Biochemist: The target is a glutathione S-transferase family protein from Alphaproteobacteria.

Target sequence: MKLYYSPGACSLASHIALIEGGKDFEAVKVDLSSHETENGDDFYEINPRGYVPAIDTGDCGLITENPAVLTYIAENTGGLPAGEPFYRILEWLGFIGTELHGAYHPLFGEASDEQKQKAKQKLAKNYKLVEDQMNGSEWLVGEGPSVADNYLFVTLTWAENFGIELPDALVQYRERNKQRDAVQKAMKAEGLT

Starting minibinder sequence: SDNFTDEQRSILFWRSYDVFASAAEEAKRKGELARKALKAAWLDALAEELRKIKAEHGLDMSPELKDSFFDQHVGMYGNAR

The predicted pose of the binder on its target:
Amino acid sequence: MKLYYSPGACSLASHIALIEGGKDFEAVKVDLSSHETENGDDFYEINPRGYVPAIDTGDCGLITENPAVLTYIAENTGGLPAGEPFYRILEWLGFIGTELHGAYHPLFGEASDEQKQKAKQKLAKNYKLVEDQMNGSEWLVGEGPSVADNYLFVTLTWAENFGIELPDALVQYRERNKQRDAVQKAMKAEGLT
Amino acid sequence: SDNFTDEQRSILFWRSYDVFASAAEEAKRKGELARKALKAAWLDALAEELRKIKAEHGLDMSPELKDSFFDQHVGMYGNAR
Repeated sequence: MKLYYSPGACSLASHIALIEGGKDFEAVKVDLSSHETENGDDFYEINPRGYVPAIDTGDCGLITENPAVLTYIAENTGGLPAGEPFYRILEWLGFIGTELHGAYHPLFGEASDEQKQKAKQKLAKNYKLVEDQMNGSEWLVGEGPSVADNYLFVTLTWAENFGIELPDALVQYRERNKQRDAVQKAMKAEGLT
Repeated sequence: SDNFTDEQRSILFWRSYDVFASAAEEAKRKGELARKALKAAWLDALAEELRKIKAEHGLDMSPELKDSFFDQHVGMYGNAR
């Protein structure tokens, strides 16, 4: 497996999943300003959309989009449950992708100060909805971390960096994730720590 | 490695990102998104913003923190798409 990533981008969730899964993989850094890989390849020739994550699977070709990449990794590393918990993981991946990751868009780009403030307020509201849904649970699904937790965690690192107001339970949850060996290794490998 | 509170780190990250996003949009408009040129433009604009941050909050950025934030800003800016 070969993961195309950019430091601190949503691809960090997939990078954590690969390290935790314990299977051999290669991580290839993409410079998203030039769309050149660290090996000198044109990333548009690898993924025509030019986005990360992208995973070269060897058996399913290139898979893109964070929810799909995370699901593939979980299935191939034994971290994807059957039945109702599987649908809960998909439900969380969808919500995180649209209502958290997507809600950061004005903060990542050219938005006015007013639009950025509105995005921060929307994010704070949506993180409150996450706390309510978790209802005191330590992890999003089941008794331990899943790839949904990886994706939520990455958005929480953005919340810290942009000063988004978080419920106390999500601050504790972010710190809980930071104690995971796979998280520490991925962040160090990406130069974030 | 820096001993910033969460609030202090947020101030440095957020304000340096705003400067980065402006530099990146200017570079894109000119067709000049080479990493070296973008980093140089960001660092030039960041010097003025850091002067303001130091006056307002007593905060500054090490060269190592600038490098780390640049890589994160590049990833975040492109990933918003």

Structural biologist: All structures and binding outcomes here are computed, not measured.

Biochemist: What is G75->A + N79->Q, in the binder's helix 3, likely to do to binding?

Structural biologist: The starting design has no reliable pose, so the old contacts are unknown. The pair likely enhances binding and becomes the template for further substitutions. A75 rests against target S6, while Q79 contacts target A9, F108 and W158 and hydrogen-bonds to the C10 backbone. Glutamine's extra reach may help, but this trial cannot separate the two.

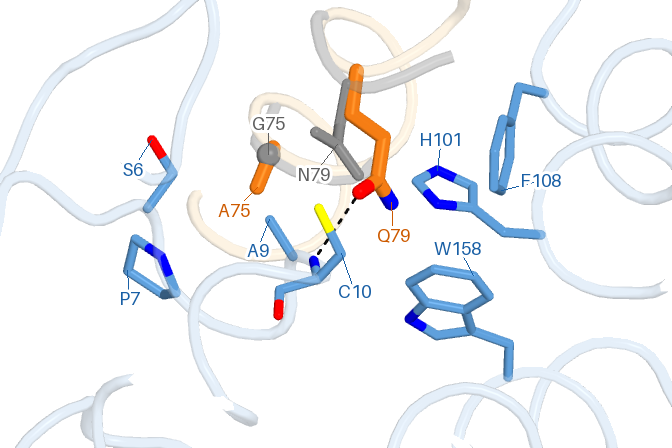
G75->A + N79->Q near target S6, C10 and F108, with old side chains gray, new ones orange and target residues blue. Only one of the repeated predictions is pictured each time, with dashes for its possible hydrogen bonds; the text goes by what most predictions agree on, which may be fewer bonds.

Biochemist: Binder R81, in the terminal loop, forms a salt bridge with target E65. Does R81->F hurt binding?

Structural biologist: Yes, predicted binding suffers, so R81 stays. The variant has no dependable pose; perhaps a wholly nonpolar side chain suits this spot poorly.

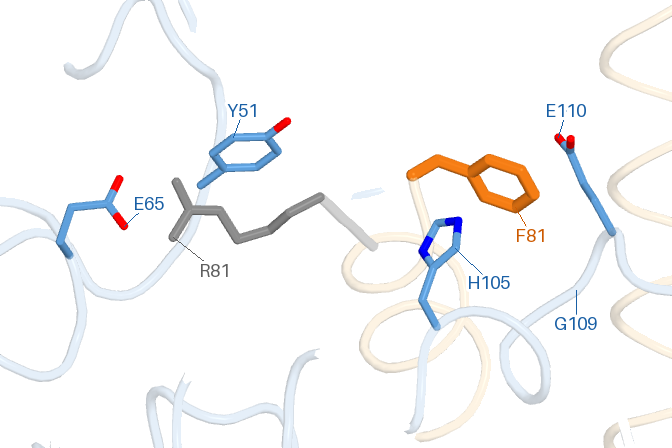
R81->F laid onto the template's pose, near target Y51 and E65.

Biochemist: M76 in helix 3 lies against target F108, W158 and F162. Would M76->L be preferred over the template?

Structural biologist: Yes, it is predicted to bind better and is kept. Leucine meets the same aromatics, perhaps fitting them with less flexibility to lose. Elsewhere, binder S10, F13 and D18 gain contacts with target G163, F162 and K116 respectively, while binder D71 loses its salt bridge to target K29.

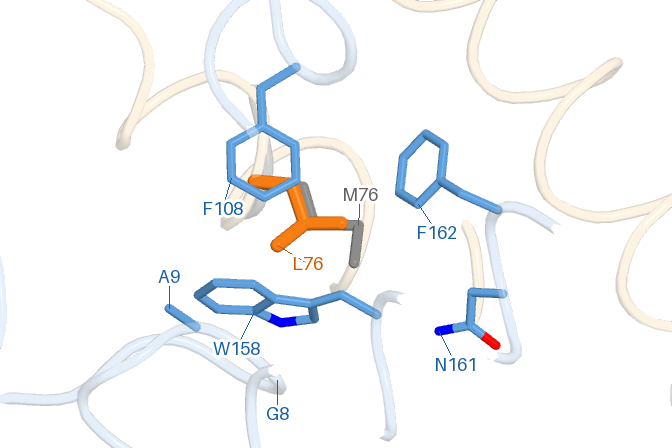
M76->L beside target F108, W158 and F162.

Biochemist: D6 in helix 1 sits near the like-charged target E160. With D6->S as the only difference, would binding stay the same?

Structural biologist: No, it is expected to increase, and serine carries forward. Binder S6 hydrogen-bonds to E160, and binder R9 gains a hydrogen bond to target N161. Replacing repulsion with a neutral hydrogen-bond donor probably helps.

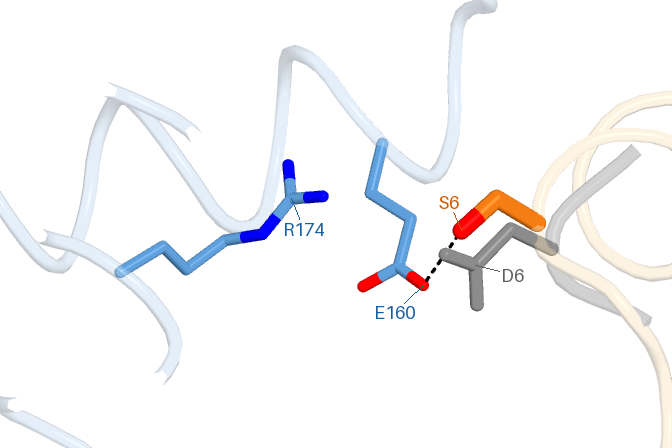
D6->S near target E160 and R174.

Biochemist: Binder F13 in helix 1 touches target N161 and F162, and binder A75 touches target S6. Is F13->N + A75->V a stronger binder than the template?

Structural biologist: No, it is predicted to be far weaker and is dropped. No trustworthy pose emerges. Lost aromatic packing, crowding by the branched valine, or both could be responsible.

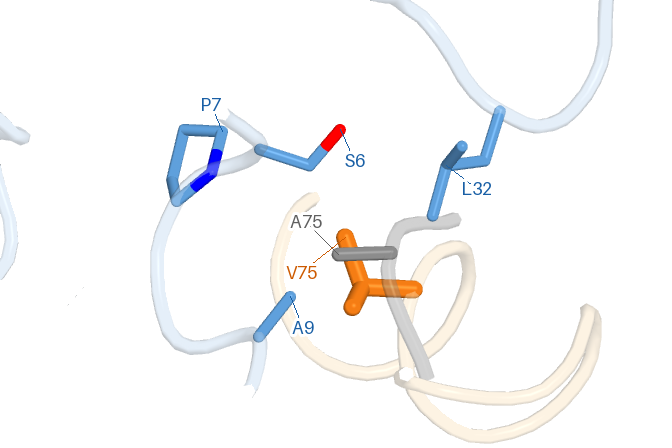
A75->V near target S6, P7, A9 and L32.

Biochemist: Binder S6 hydrogen-bonds to target E160. What is S6->E likely to do?

Structural biologist: Likely diminish binding, so serine stays. Although binder S10 gains a hydrogen bond to the E160 backbone, the glutamate lies near target E160 and E175. As with aspartate, charge repulsion seems the problem.

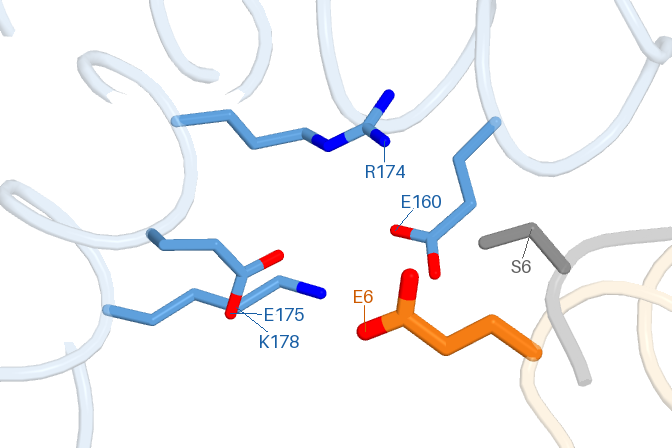
S6->E near target E160 and E175.

Biochemist: W14 in helix 1 leans on target L107, K116 and F162. Does W14->T hurt binding?

Structural biologist: No, it is predicted to help, and joins the template. T14 hydrogen-bonds to the backbone of target N161, while binder S10 loses its bond there. A smaller residue may let the helix settle more comfortably.

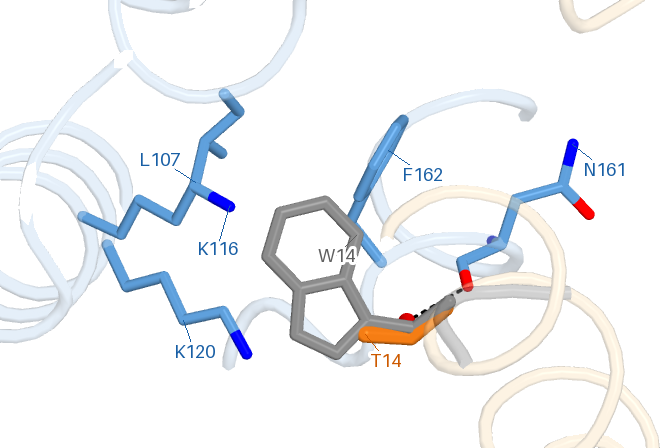
W14->T among target L107, K116, N161 and F162.

Biochemist: R35 in helix 2 forms a salt bridge with target D31. Would R35->Y be preferred?

Structural biologist: No, neither is predicted to bind better, so R35 remains. Tyrosine packs against D31, and binder D71 regains its salt bridge to target K29, possibly offsetting the lost charge pair.

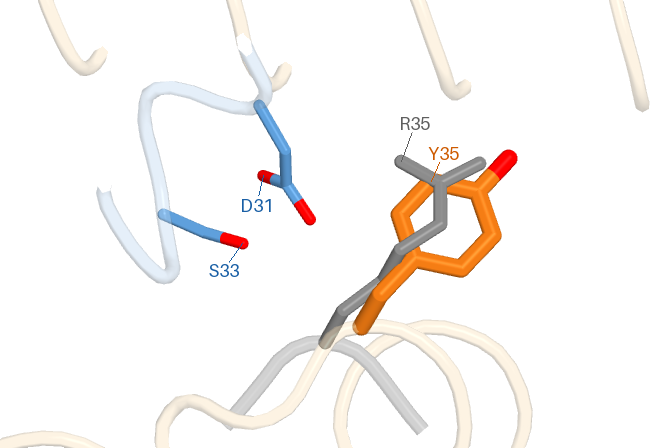
R35->Y beside target D31 and S33.

Biochemist: Binder A75 rests on target S6. If only A75->K differed, would binding be unchanged?

Structural biologist: No, predicted binding falls sharply, and alanine stays. The variant cannot be placed reliably. A long, charged side chain probably lacks room here.

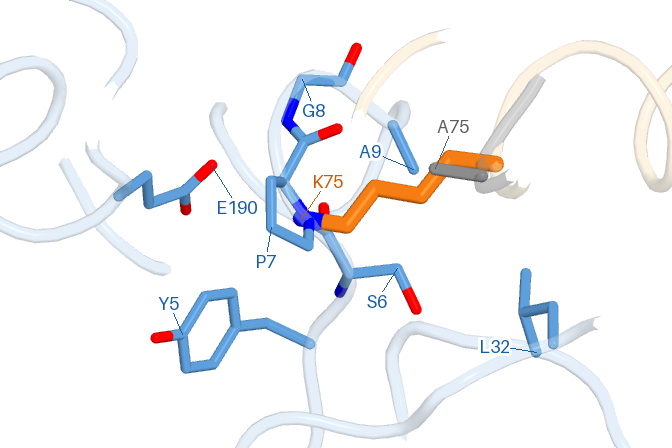
A75->K laid onto the template's pose, near target S6, A9 and L32.

Biochemist: In helix 3, Q72 touches target L192, while Q79 contacts target A9, C10 and W158 and bonds to the C10 backbone. Is Q72->T + Q79->T stronger?

Structural biologist: No, it is modelled as weaker, so both glutamines remain. T72 only grazes target P7 and L192, and T79 touches target F108 without the C10 bond. Binder A80 also loses its backbone hydrogen bond to target H105. Threonine may be too short at either position or both.

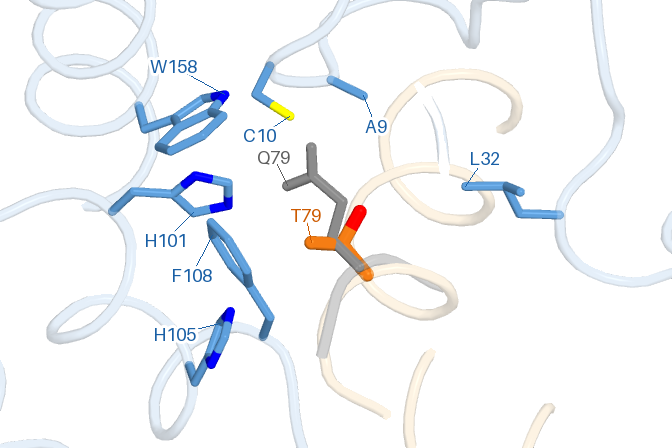
Q79->T near target A9, C10, F108 and W158.

Biochemist: In helix 1, Y17 contacts target F108 and F162 and hydrogen-bonds to the F108 backbone, while A21 has no lasting contact. What is Y17->H + A21->V likely to do?

Structural biologist: Likely enhance binding, and both carry forward. H17 keeps those contacts and adds a hydrogen bond to the target L107 backbone, while V21 reaches target G109 and E110. Binder Q79 picks up target F108, though binder A80 loses its bond to target H105. Either the added bond or the added packing could explain the gain.

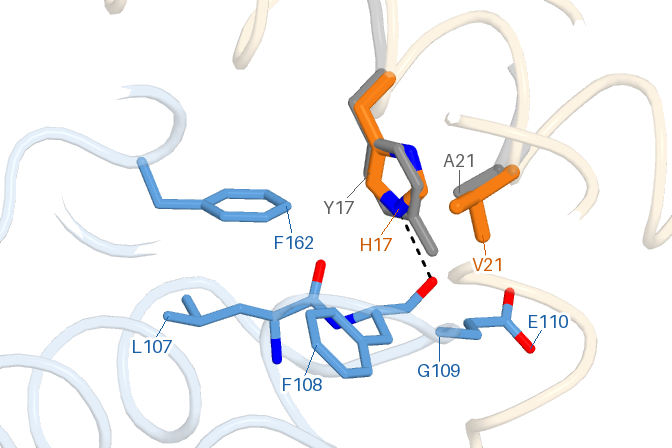
Y17->H + A21->V beside target L107, F108, G109 and E110.

Biochemist: L33, in a binder loop, just brushes target S33 and S34. Does L33->A hurt?

Structural biologist: No, predicted binding is essentially unchanged, and the template keeps leucine. Alanine makes no consistent contact, suggesting that this position contributes little.

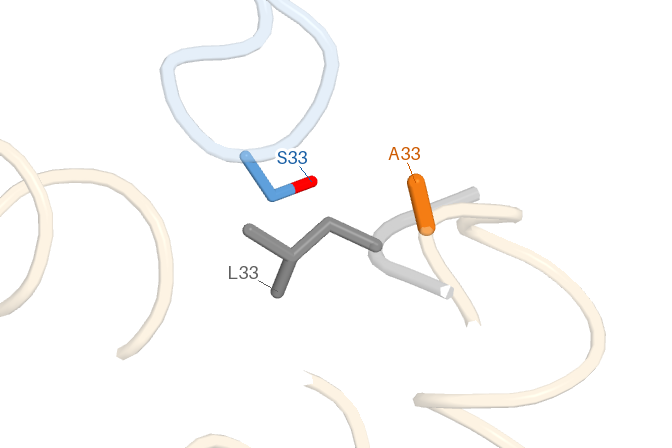
L33->A near target S33.

Biochemist: Binder T14 bonds to the target N161 backbone, and binder A75 meets target S6. Would T14->N + A75->F be preferred?

Structural biologist: No, the template is predicted to bind far better. N14 bonds to the target F162 backbone instead, and F75 contacts target G8, A9, L32 and W158. However, binder L76 loses target W158, and binder Q79 loses its bond to target C10. The ring may displace its neighbors, though N14 could share the blame.

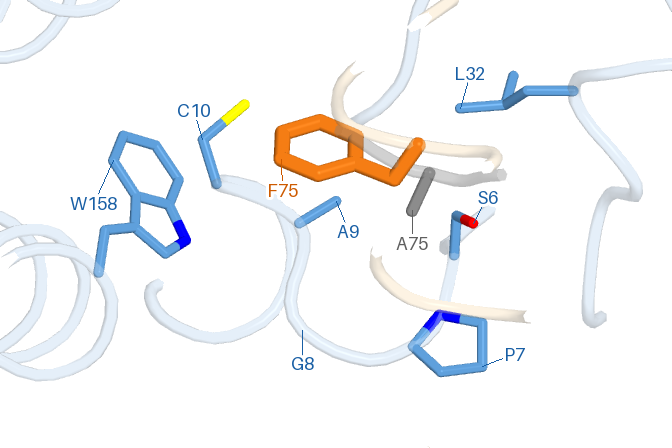
A75->F among target G8, A9, L32 and W158.

Biochemist: If the only difference were A75->G, removing the methyl group beside target S6, would binding remain the same?

Structural biologist: Yes, about the same in the predictions, so A75 stays. Glycine lightly touches target S6, A9 and L32, and binder D71 pairs with target K29 again. Smallness seems to matter more than the methyl, hinting that Q79 drives the first trial's gain, although the template now differs.

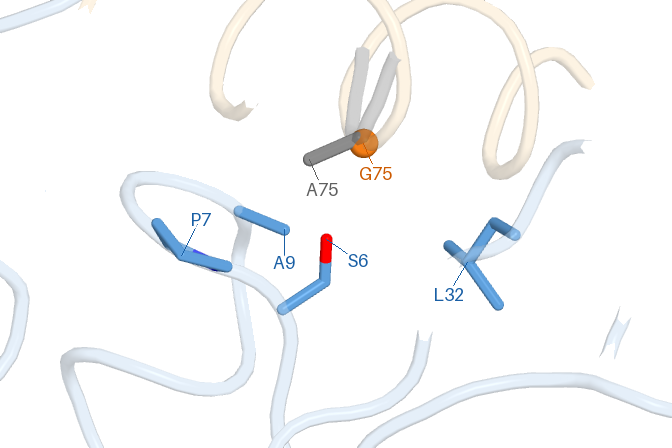
A75->G near target S6, A9 and L32.

Biochemist: Binder T14 bonds to target N161, and binder R81 now packs against and hydrogen-bonds to target Y51. Is T14->S + R81->Y stronger?

Structural biologist: No, it is computed to be equivalent and is not kept. S14 skims target N161 and F162, while Y81 bonds to Y51 through its backbone. Threonine's hydrogen bond thus looks dispensable. The contacts don't explain why position 81 tolerates tyrosine here but not phenylalanine earlier.

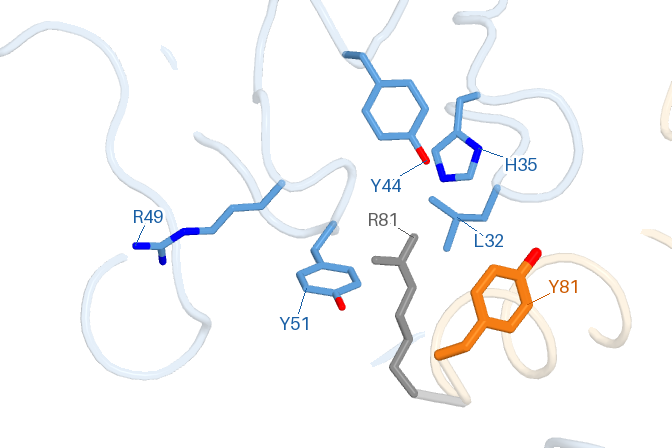
R81->Y near target Y44, R49 and Y51.

Biochemist: Binder L33 scarcely reaches target S33 and S34. What is L33->F likely to do to binding?

Structural biologist: Likely nothing, so leucine stays. Phenylalanine settles against target S33 while binder R35 loses its packing against target D31, possibly an even trade.

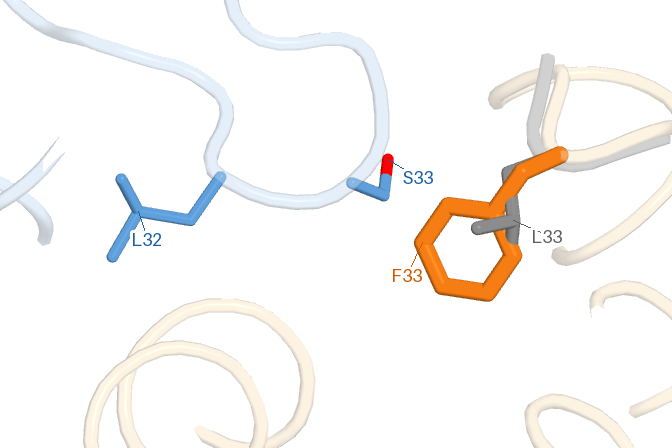
L33->F near target L32 and S33.

Biochemist: Which design comes out best overall?

Structural biologist: The template carrying D6->S + W14->T + Y17->H + A21->V + G75->A + M76->L + N79->Q. It is predicted to bind far better than the start, with a confidently modelled interface.

Final sequence: SDNFTSEQRSILFTRSHDVFVSAAEEAKRKGELARKALKAAWLDALAEELRKIKAEHGLDMSPELKDSFFDQHVALYGQAR

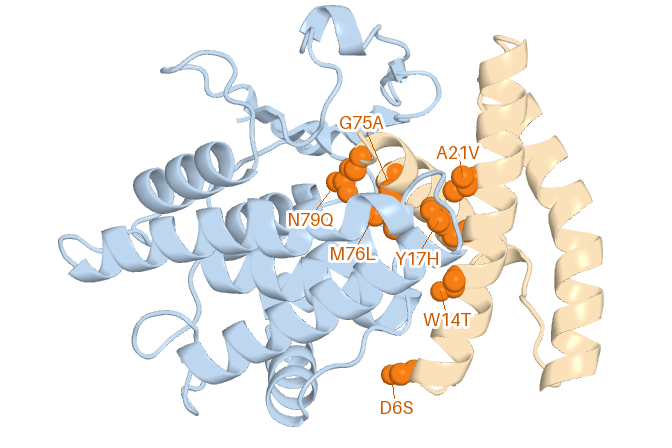
The final complex, with the target pale blue, the binder pale orange and side chains that differ from the start as orange spheres.

Biochemist: What does this target want from a binder?

Structural biologist: The predictions favor helices 1 and 3 gathered around target F108, W158 and F162. Helix 3 does best with hydrophobic leucine at 76, glutamine at 79 reaching the target C10 backbone, and alanine or glycine at 75, alongside Q72 against target L192.

On helix 1, they favor neutral serine at 6 beside target E160, a small polar residue at 14, and H17 with V21 along the target's 107 to 110 stretch. Binder F13 adds aromatic packing, and binder D18 pairs with target K116. Arginine serves at binder positions 35 and 81, although tyrosine appears tolerated, and position 33 accepts every size tried.

They disfavor acids at binder position 6, tryptophan at 14, phenylalanine at 81, and shortening 72 and 79 together. Every variant with something larger than alanine at 75 fares far worse, though only lysine is tested alone.